An arginine on one of the target's strands sat in the middle of this site, where it met both a glutamate and a leucine from the binder. The target was a bacterial DUF2147 domain-containing protein, and the binder was a 124-residue nanobody. Nothing here was measured: the structures and outcomes were all computed.

Target sequence: MIKNVLTLTLTLSAGLLSLAAHAQMSPVGLWRSIDDATQQPKAEIRITPKAGGGLSGVVERSLATTPSPEPNCTLCTDDRKGQPKIGMEIIRGGQQSDGKAVWEGGKILDPENGKNYSLRLTPIDGGKKLEVRGFIGAPLLGRTQTWIRVQ

Starting nanobody: EVQLVESGGGVVQPGGSLRLSCAASGFTLSSYEMYWYRQAAGIERELIASILRSGITEYADSVKGRFTISRDNSENTMYLQMNSLRAEDTGLYYCVKVEPNSIFDTRKPPILHWGQGTLVTVSS

This is the structural model for those sequences.
């Protein structure tokens, strides 16, 4: 009886640590973006997997010190036109590259200008940070932000 | 104070190789996106290679397959290995540190810290 309980406990602990380690090297989670000008948290974005393999990223709340004068995406040109920026799905798609902790092929929307950018997501620093690269055309000409994991 | 010191430039024949170095001080090189730019006489500077914090590299089509960007974090040094050099590769090569920038506000250019450059001449 005691041997069986000890074995079960060790198995459960090891299994949970493995799942937690895998989840940390993944873009899935709650992330905090940083405003480049103020170096303060700007927003919290929740990234979740979709059925069928892509990602969905939703702006859960704003952390900006100056509220946006326009709370809706008036410059969006797709299904998001006129919708509130808070609660908006800004990340769509993306697939993990074979054998790498890199997600490619997705899009990120900038709700301030309504433009979609090609997106690459790479967990770094043991999954505590997320390298977010947006680009049009060649990835070399893209721009990168680092988001901080909250969850 | 941020300093970037390039070295390893010189004269080489077509088809030859050179390895450029960029010694960084005043910051941890691996914590920043880093670039190599080059400038031929009378031409605007060209971004030719980048290495991200993640270690992912990107190249301009003009150098892809011939040039390799890398870094040695223990030496706080970035490298550019240049193989199969051509006459059109002649120019001044700059190491560049990129300050973080917003992907949402493209109206603000990225803040770049430049080295002094090292000259590469490819001639027979």
């Amino acid at each position: 009886m005691i041997k069986n309980v000890l074995t079960l406990t060790l198995t459960l602990s090891a299994g949970l640590l493995s799942l937690a380690a895998h989840a940390q090297m993944s873009p899935v989670g709650l992330w905090r973006s940083i405003d480049d000008a103020t170096q303060q948290p700007k927003a919290e974005i929740r990234i979740t997997p979709k059925a069928g393999g892509g990602l969905s990223g939703v702006v859960e709340r704003s952390l900006a010190t100056t509220p946006s004068p326009e709370p809706n995406c008036t410059l969006c040109t797709d299904d998001r036109k006129g919708q509130p920026k808070i609660g908006m799905e800004i990340i769509r798609g993306g697939q993990q590259s074979d054998g790498k902790a890199v997600w490619e092929g997705g899009k990120i929307l900038d709700p301030e200008n309504g433009k979609n950018y090609s997106l690459r997501l790479t967990p770094i620093d043991g999954g505590k940070k997320l390298e977010v690269r947006g680009f049009i055309g060649a990835p070399l000409l893209g721009r990168t932000q680092t988001w901080i994991r909250v969850q | 104070e941020v300093q970037l010191v390039e070295s390893g430039g010189g004269v080489v024949q077509p088809g030859g190789s050179l390895r450029l170095s960029c010694a960084a001080s005043g910051f941890t090189l691996s914590s920043y996106e880093m670039y190599w730019y080059r400038q031929a006489a009378g031409i605007e500077r060209e971004l030719i290679a980048s290495i991200l914090r993640s270690g992912i590299t990107e190249y301009a089509d003009s150098v892809k397959g011939r040039f390799t960007i890398s870094r040695d974090n223990s030496e706080n040094t970035m490298y550019l290995q240049m193989n199969s050099l051509r006459a059109e590769d002649t120019g001044l090569y700059y190491c560049v540190k990129v300050e973080p920038n917003s992907i949402f506000d493209t109206r603000k250019p990225p803040i770049l810290h430049w080295g002094q450059g090292t000259l590469v001449t490819v001639s027979s």

Numbering is sequential along each chain and follows no antibody scheme. That arginine was target Arg133, salt-bridged to Glu33 in the binder's CDR1. CDR2 lay across target Arg120, Thr122 and Glu131, while CDR3 reached target Asp36, Ile108 and Arg143. Each step was built on the running best, beginning with this design.

## Step 1: E58D

The model returned greatly improved binding for E58D. Binder Glu58, in CDR2, had formed a salt bridge with target Arg120 and rested against target Pro139 and Leu140. Asp58 kept all of these, so the contacts alone did not explain the gain. Aspartate is one methylene shorter and may have held the same charge in place with less strain or less loss of freedom. E58D was carried forward.

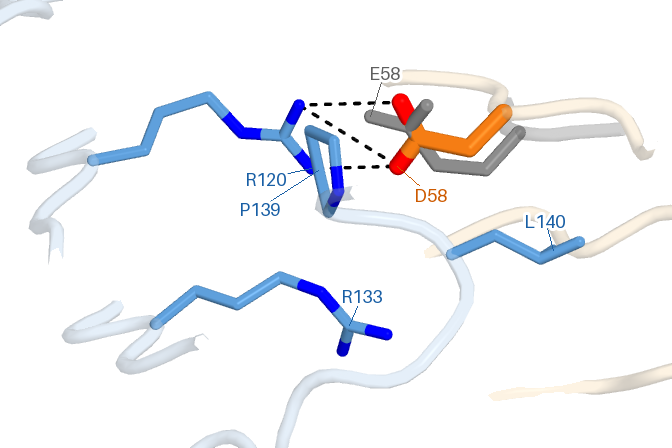
E58D, with the old side chain in gray, the new one in orange, and target Arg120, Arg133, Pro139 and Leu140 in blue. Each close-up shows one of several predicted models, with close polar atoms joined by dashes; the discussion ignores those that don't recur across predictions.

## Step 2: I56S

The I56S variant had lower predicted affinity than the running best. Binder Ile56, in CDR2, had leaned on target Val102 and Arg120. Serine hydrogen-bonded to Arg120 but gave up Val102, and binder Ser102 lost a hydrogen bond to target Asp36. The new polar contact probably could not replace the nonpolar cover that isoleucine provided. Ile56 stayed.

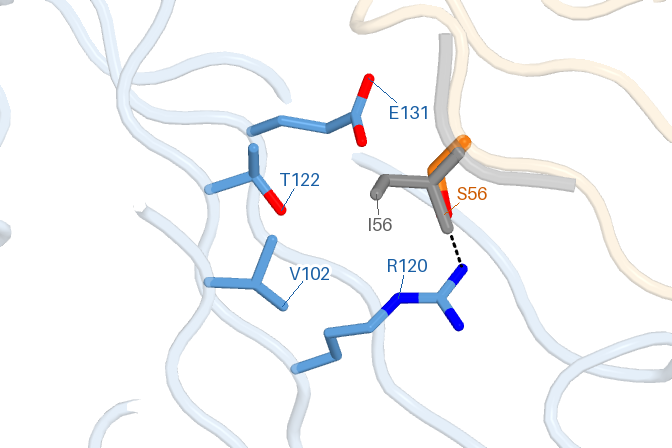
I56S beside target Val102, Arg120, Thr122 and Glu131.

## Step 3: N101G

Set against the running best, N101G was about level in predicted binding. Binder Asn101, in CDR3, had only grazed target Asp36, Arg143, Thr144 and Gln145. Glycine still brushed Asp36 and Thr144, and binder Ser102 gained a backbone hydrogen bond to target Arg143. The asparagine side chain apparently contributed little, but removing it brought no clear benefit, and the edit was not kept.

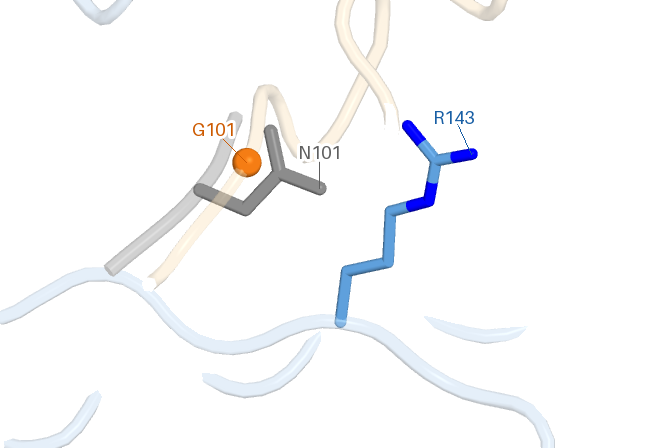
N101G near target Arg143.

## Step 4: I56S and D105E

With I56S and D105E made together, the prediction left the running best as the better binder. Binder Ser56 lost isoleucine's contact with target Val102 and only skimmed Arg120 and Glu131. In CDR3, binder Asp105 had made a backbone hydrogen bond to target Arg143, whereas Glu105 lacked it and sat near the like charge of target Asp35. Binder Ser102 also came away from target Asp36.

Repulsion may have contributed, but I56S had already hurt alone, so the effect of D105E remained unclear. Neither edit was kept.

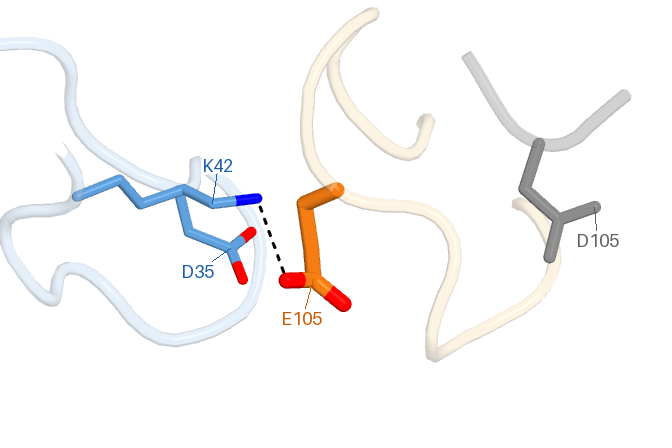
D105E near target Asp35 and Lys42, with the old binder laid onto the new pose.

## Step 5: S54G and I56T

Once S54G and I56T were in, binding was expected to fall far below the running best. Binder Ser54, in CDR2, had sat against target Thr122 and hydrogen-bonded to Glu131 through both backbone and side chain, while binder Ile56 covered target Val102 and Arg120. The variant could not be placed reliably, leaving no new contacts to interpret. Losing the serine hydroxyl and shrinking the isoleucine could both have mattered. The pair was dropped.

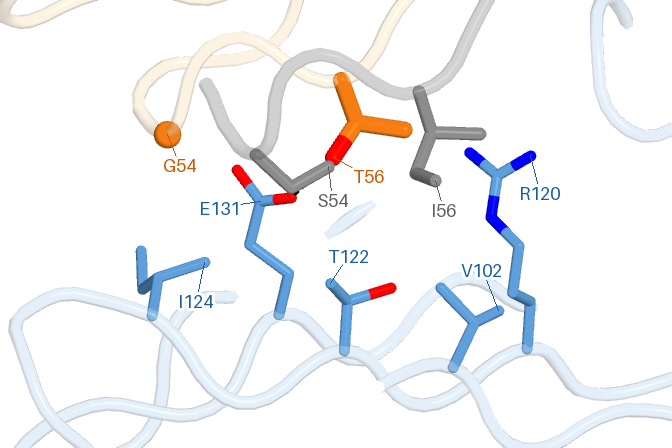
S54G and I56T with target Val102, Arg120, Thr122, Ile124 and Glu131.

## Step 6: F104I

For F104I, the model showed essentially unaltered binding. Binder Phe104, in CDR3, had lain against target Ile108, Asp110 and Tyr117, with a backbone hydrogen bond to Tyr117. Isoleucine kept everything except the Asp110 contact, although binder Ser102 lost its packing and a hydrogen bond with target Asp36. An aliphatic side chain seemed able to do most of the ring's job. With no clear gain, Phe104 stayed.

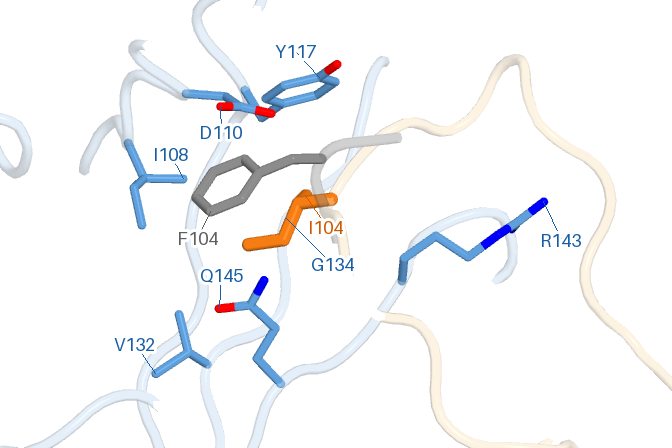
F104I among target residues including Ile108, Asp110, Tyr117 and Arg143.

## Step 7: S54I

Predicted affinity for the S54I variant was far lower than for the running best. Isoleucine removed the hydroxyl that binder Ser54 had offered target Glu131 and added a branched hydrocarbon beside target Thr122. No trustworthy pose emerged, so crowding and a lost hydrogen bond were only plausible explanations. The edit was discarded.

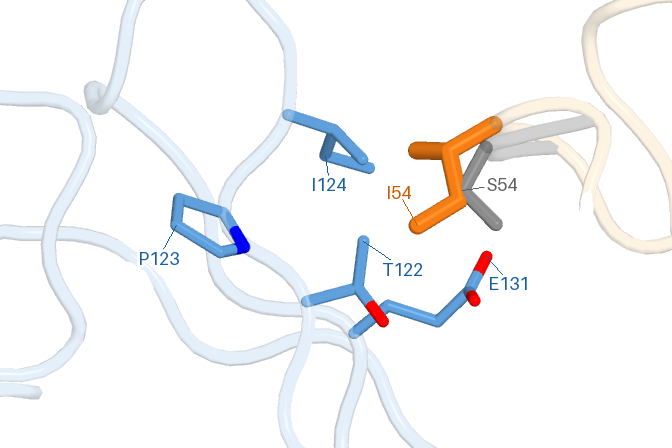
S54I laid onto the earlier design's pose, with target Thr122, Pro123, Ile124 and Glu131.

## Step 8: S54N

Compared with the running best, S54N was far inferior in computed binding. Asparagine can donate hydrogen bonds, but it is larger than serine and holds its donor farther from the backbone. This variant also lacked a dependable pose. Polarity alone was apparently not enough, which suggested that the space by target Thr122 and Glu131 suited serine's particular size and reach. The binder kept Ser54.

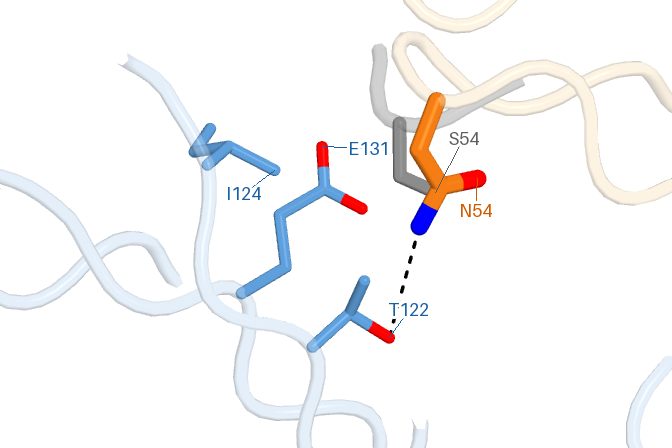
S54N beside target Thr122, Ile124 and Glu131.

## Step 9: L52T

With L52T in place, the running best was predicted to be much the better binder. Binder Leu52, in CDR2, had nestled against target Glu131 and Arg133. Threonine traded that packing for a hydrogen bond to Glu131, while binder Ser102 lost a hydrogen bond to target Asp36 and gained one to Gln145. Long charged side chains have hydrocarbon stems, and leucine probably covered these in a way the shorter threonine could not. Leu52 stayed.

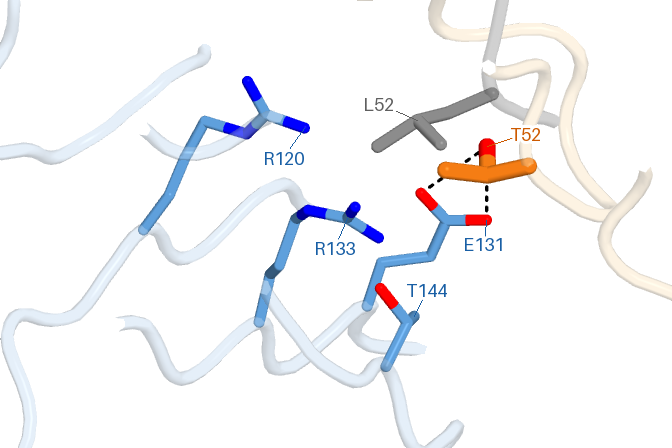
L52T with target Arg120, Glu131, Arg133 and Thr144.

## Step 10: S54G and F104S

After S54G and F104S, binding was expected to decrease sharply relative to the running best. The binder lost both the hydroxyl facing target Glu131 and the ring lying on target Ile108, Asp110 and Tyr117, and its placement became uncertain. CDR2 and CDR3 may both have loosened, but neither edit was tried alone, so the loss could not be divided between them. Both were dropped.

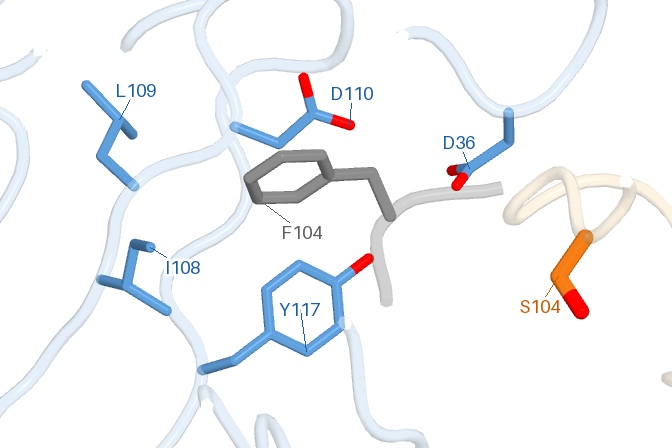
F104S laid onto the earlier design's pose, with target Asp36, Ile108, Leu109, Asp110 and Tyr117.

## Step 11: I56T

The model reported impaired binding for I56T alone. Binder Thr56 still rested on target Arg120 but no longer reached Val102, and binder Ser102 lost its hold on target Asp36. Threonine is branched like isoleucine but smaller and more polar, so, as with serine, lost nonpolar contact was a likely cause. The drop was milder than in step 5, suggesting that S54G had added to the damage there. Ile56 was retained.

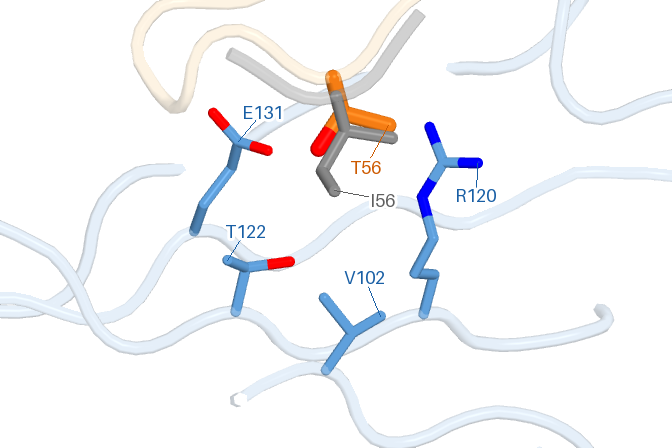
I56T beside target Val102, Arg120, Thr122 and Glu131.

## Step 12: L52N and F104H

The variant carrying L52N and F104H had far lower modelled affinity than the running best. Each edit put a polar group where the binder had offered a hydrophobic one, against target Glu131 and Arg133 in the first case and target Ile108, Asp110 and Tyr117 in the second. No reliable complex was obtained. The result fitted the earlier loss at binder position 52, though histidine's share was unknown. Neither edit was kept.

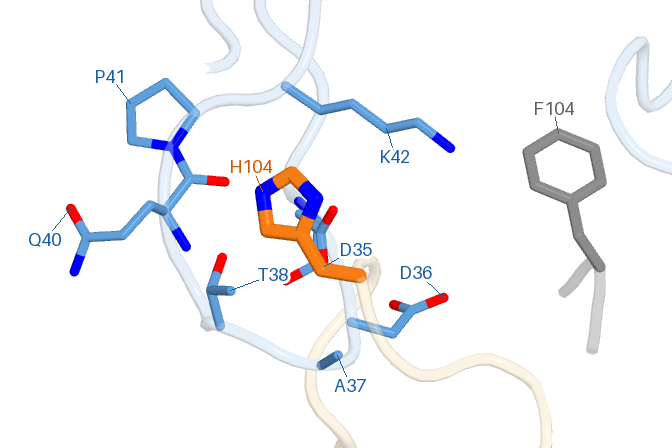
F104H laid onto the earlier design's pose, with target residues including Asp35, Asp36 and Lys42.

## Step 13: K108E

Set against the running best, K108E was inferior in predicted binding. Binder Lys108, in CDR3, had made a backbone hydrogen bond to target Arg143, and glutamate preserved it. Binder Ser102 lost a hydrogen bond to target Asp36, but that had also happened without a clear penalty in step 6. The contacts did not explain this result, though the charge reversal might have disturbed the loop. Lys108 stayed.

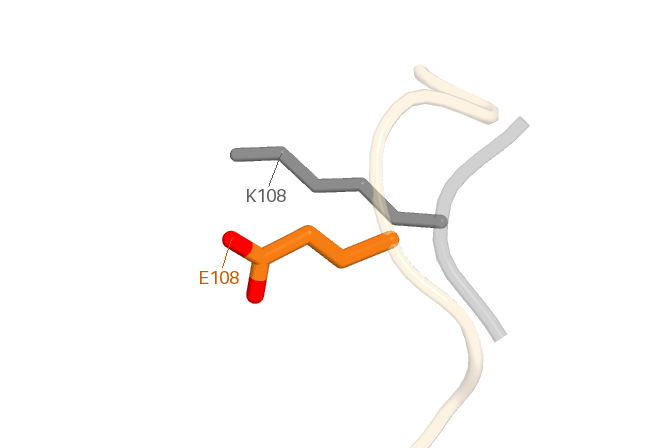
K108E, with no target residue close enough to be drawn.

## Step 14: S102D and T106V

With S102D and T106V together, the running best was predicted to be outperformed. In CDR3, binder Ser102 had engaged target Asp36. Asp102 kept the backbone hydrogen bond to it, gave up the other contacts there, and added a salt bridge to target Lys42 and a hydrogen bond to Gln145, despite the like charge of target Asp35 nearby. Binder Thr106 had hardly reached target Arg143, whereas Val106 settled against target Tyr117.

The new charge pair, the new hydrophobic contact or both could have produced the gain, since neither edit was isolated. Both were carried forward.

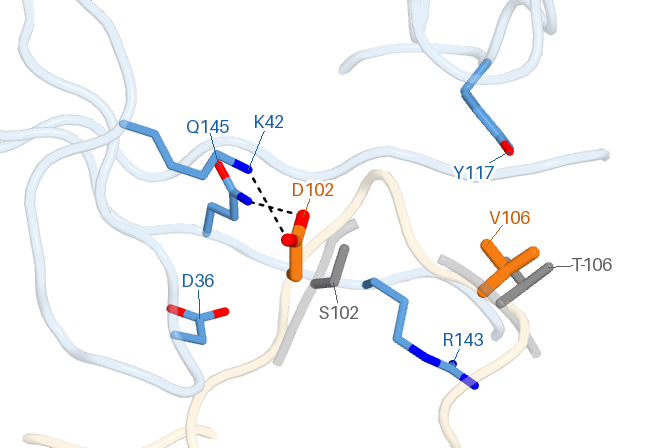
S102D and T106V with target Asp36, Lys42, Tyr117, Arg143 and Gln145.

## Step 15: E33D

Once E33D was introduced, binding was expected to drop far below the new running best. Binder Glu33 had formed the salt bridge with target Arg133, but aspartate made only glancing contact with Arg133 and Thr144. CDR2 suffered too: binder Arg53 lost its backbone hydrogen bond to target Glu131, and binder Ser54 and Ile56 came off target Thr122 and Val102, respectively. The same shortening that had helped at position 58 apparently left this charge out of reach. Glu33 stayed.

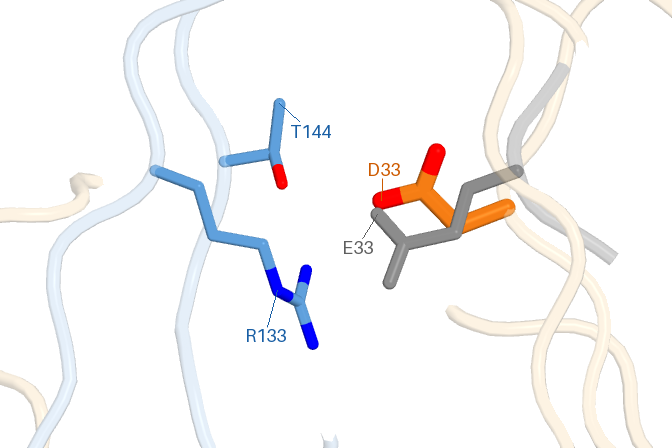
E33D beside target Arg133 and Thr144.

## Step 16: P100D

The model gave impaired binding for P100D. Binder Pro100, in CDR3, had pressed against target Asp36, and aspartate kept only a faint contact. Proline restricts the backbone, so replacing it may have loosened the loop, and a carboxylate was probably a poor neighbour for an acidic residue. The edit was not kept.

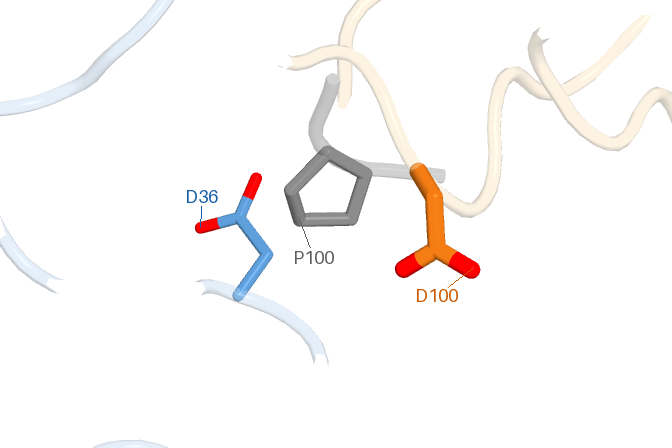
P100D near target Asp36.

## What this target wanted

The overall best design carried E58D, S102D and T106V. It was predicted to bind far better than the start, with moderate confidence in the modelled interface.

Final nanobody: EVQLVESGGGVVQPGGSLRLSCAASGFTLSSYEMYWYRQAAGIERELIASILRSGITDYADSVKGRFTISRDNSENTMYLQMNSLRAEDTGLYYCVKVEPNDIFDVRKPPILHWGQGTLVTVSS

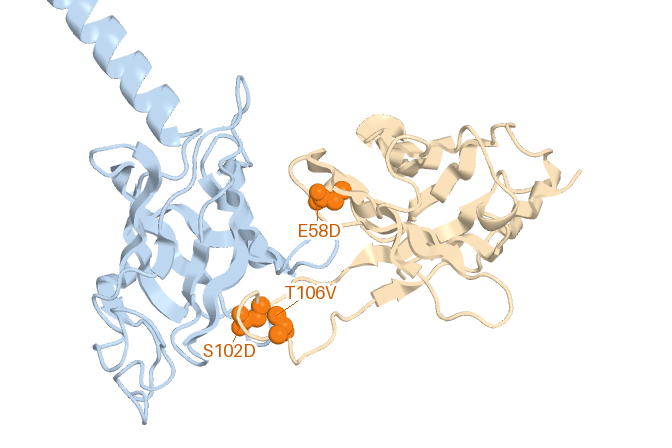
The final complex, with the target in pale blue, the binder in pale orange, and the E58D, S102D and T106V side chains as orange spheres.

The predictions favored acidic binder residues whose length matched the target's basic ones: glutamate at 33 for target Arg133, and aspartate at 58 for target Arg120. In CDR2 they also favored Leu52 against target Glu131 and Arg133, the small hydroxyl-bearing Ser54 beside target Glu131, and hydrophobic Ile56 over target Val102.

In CDR3 they favored keeping Pro100 and Lys108, and adding Asp102 and Val106 as a pair, facing target Lys42 and Tyr117. Binder position 104 accepted either phenylalanine or isoleucine, and 101 tolerated glycine. Binder Leu47, Arg53 and Ile103 also lay in the interface but were never varied.

The edits to avoid, by these predictions, were shortening Glu33, enlarging Ser54, putting small polar residues at 52 or 56, and adding acids at 100 or 108, where they found no salt bridge. At 52 and 56, a new hydrogen bond did not appear to repay the packing it replaced.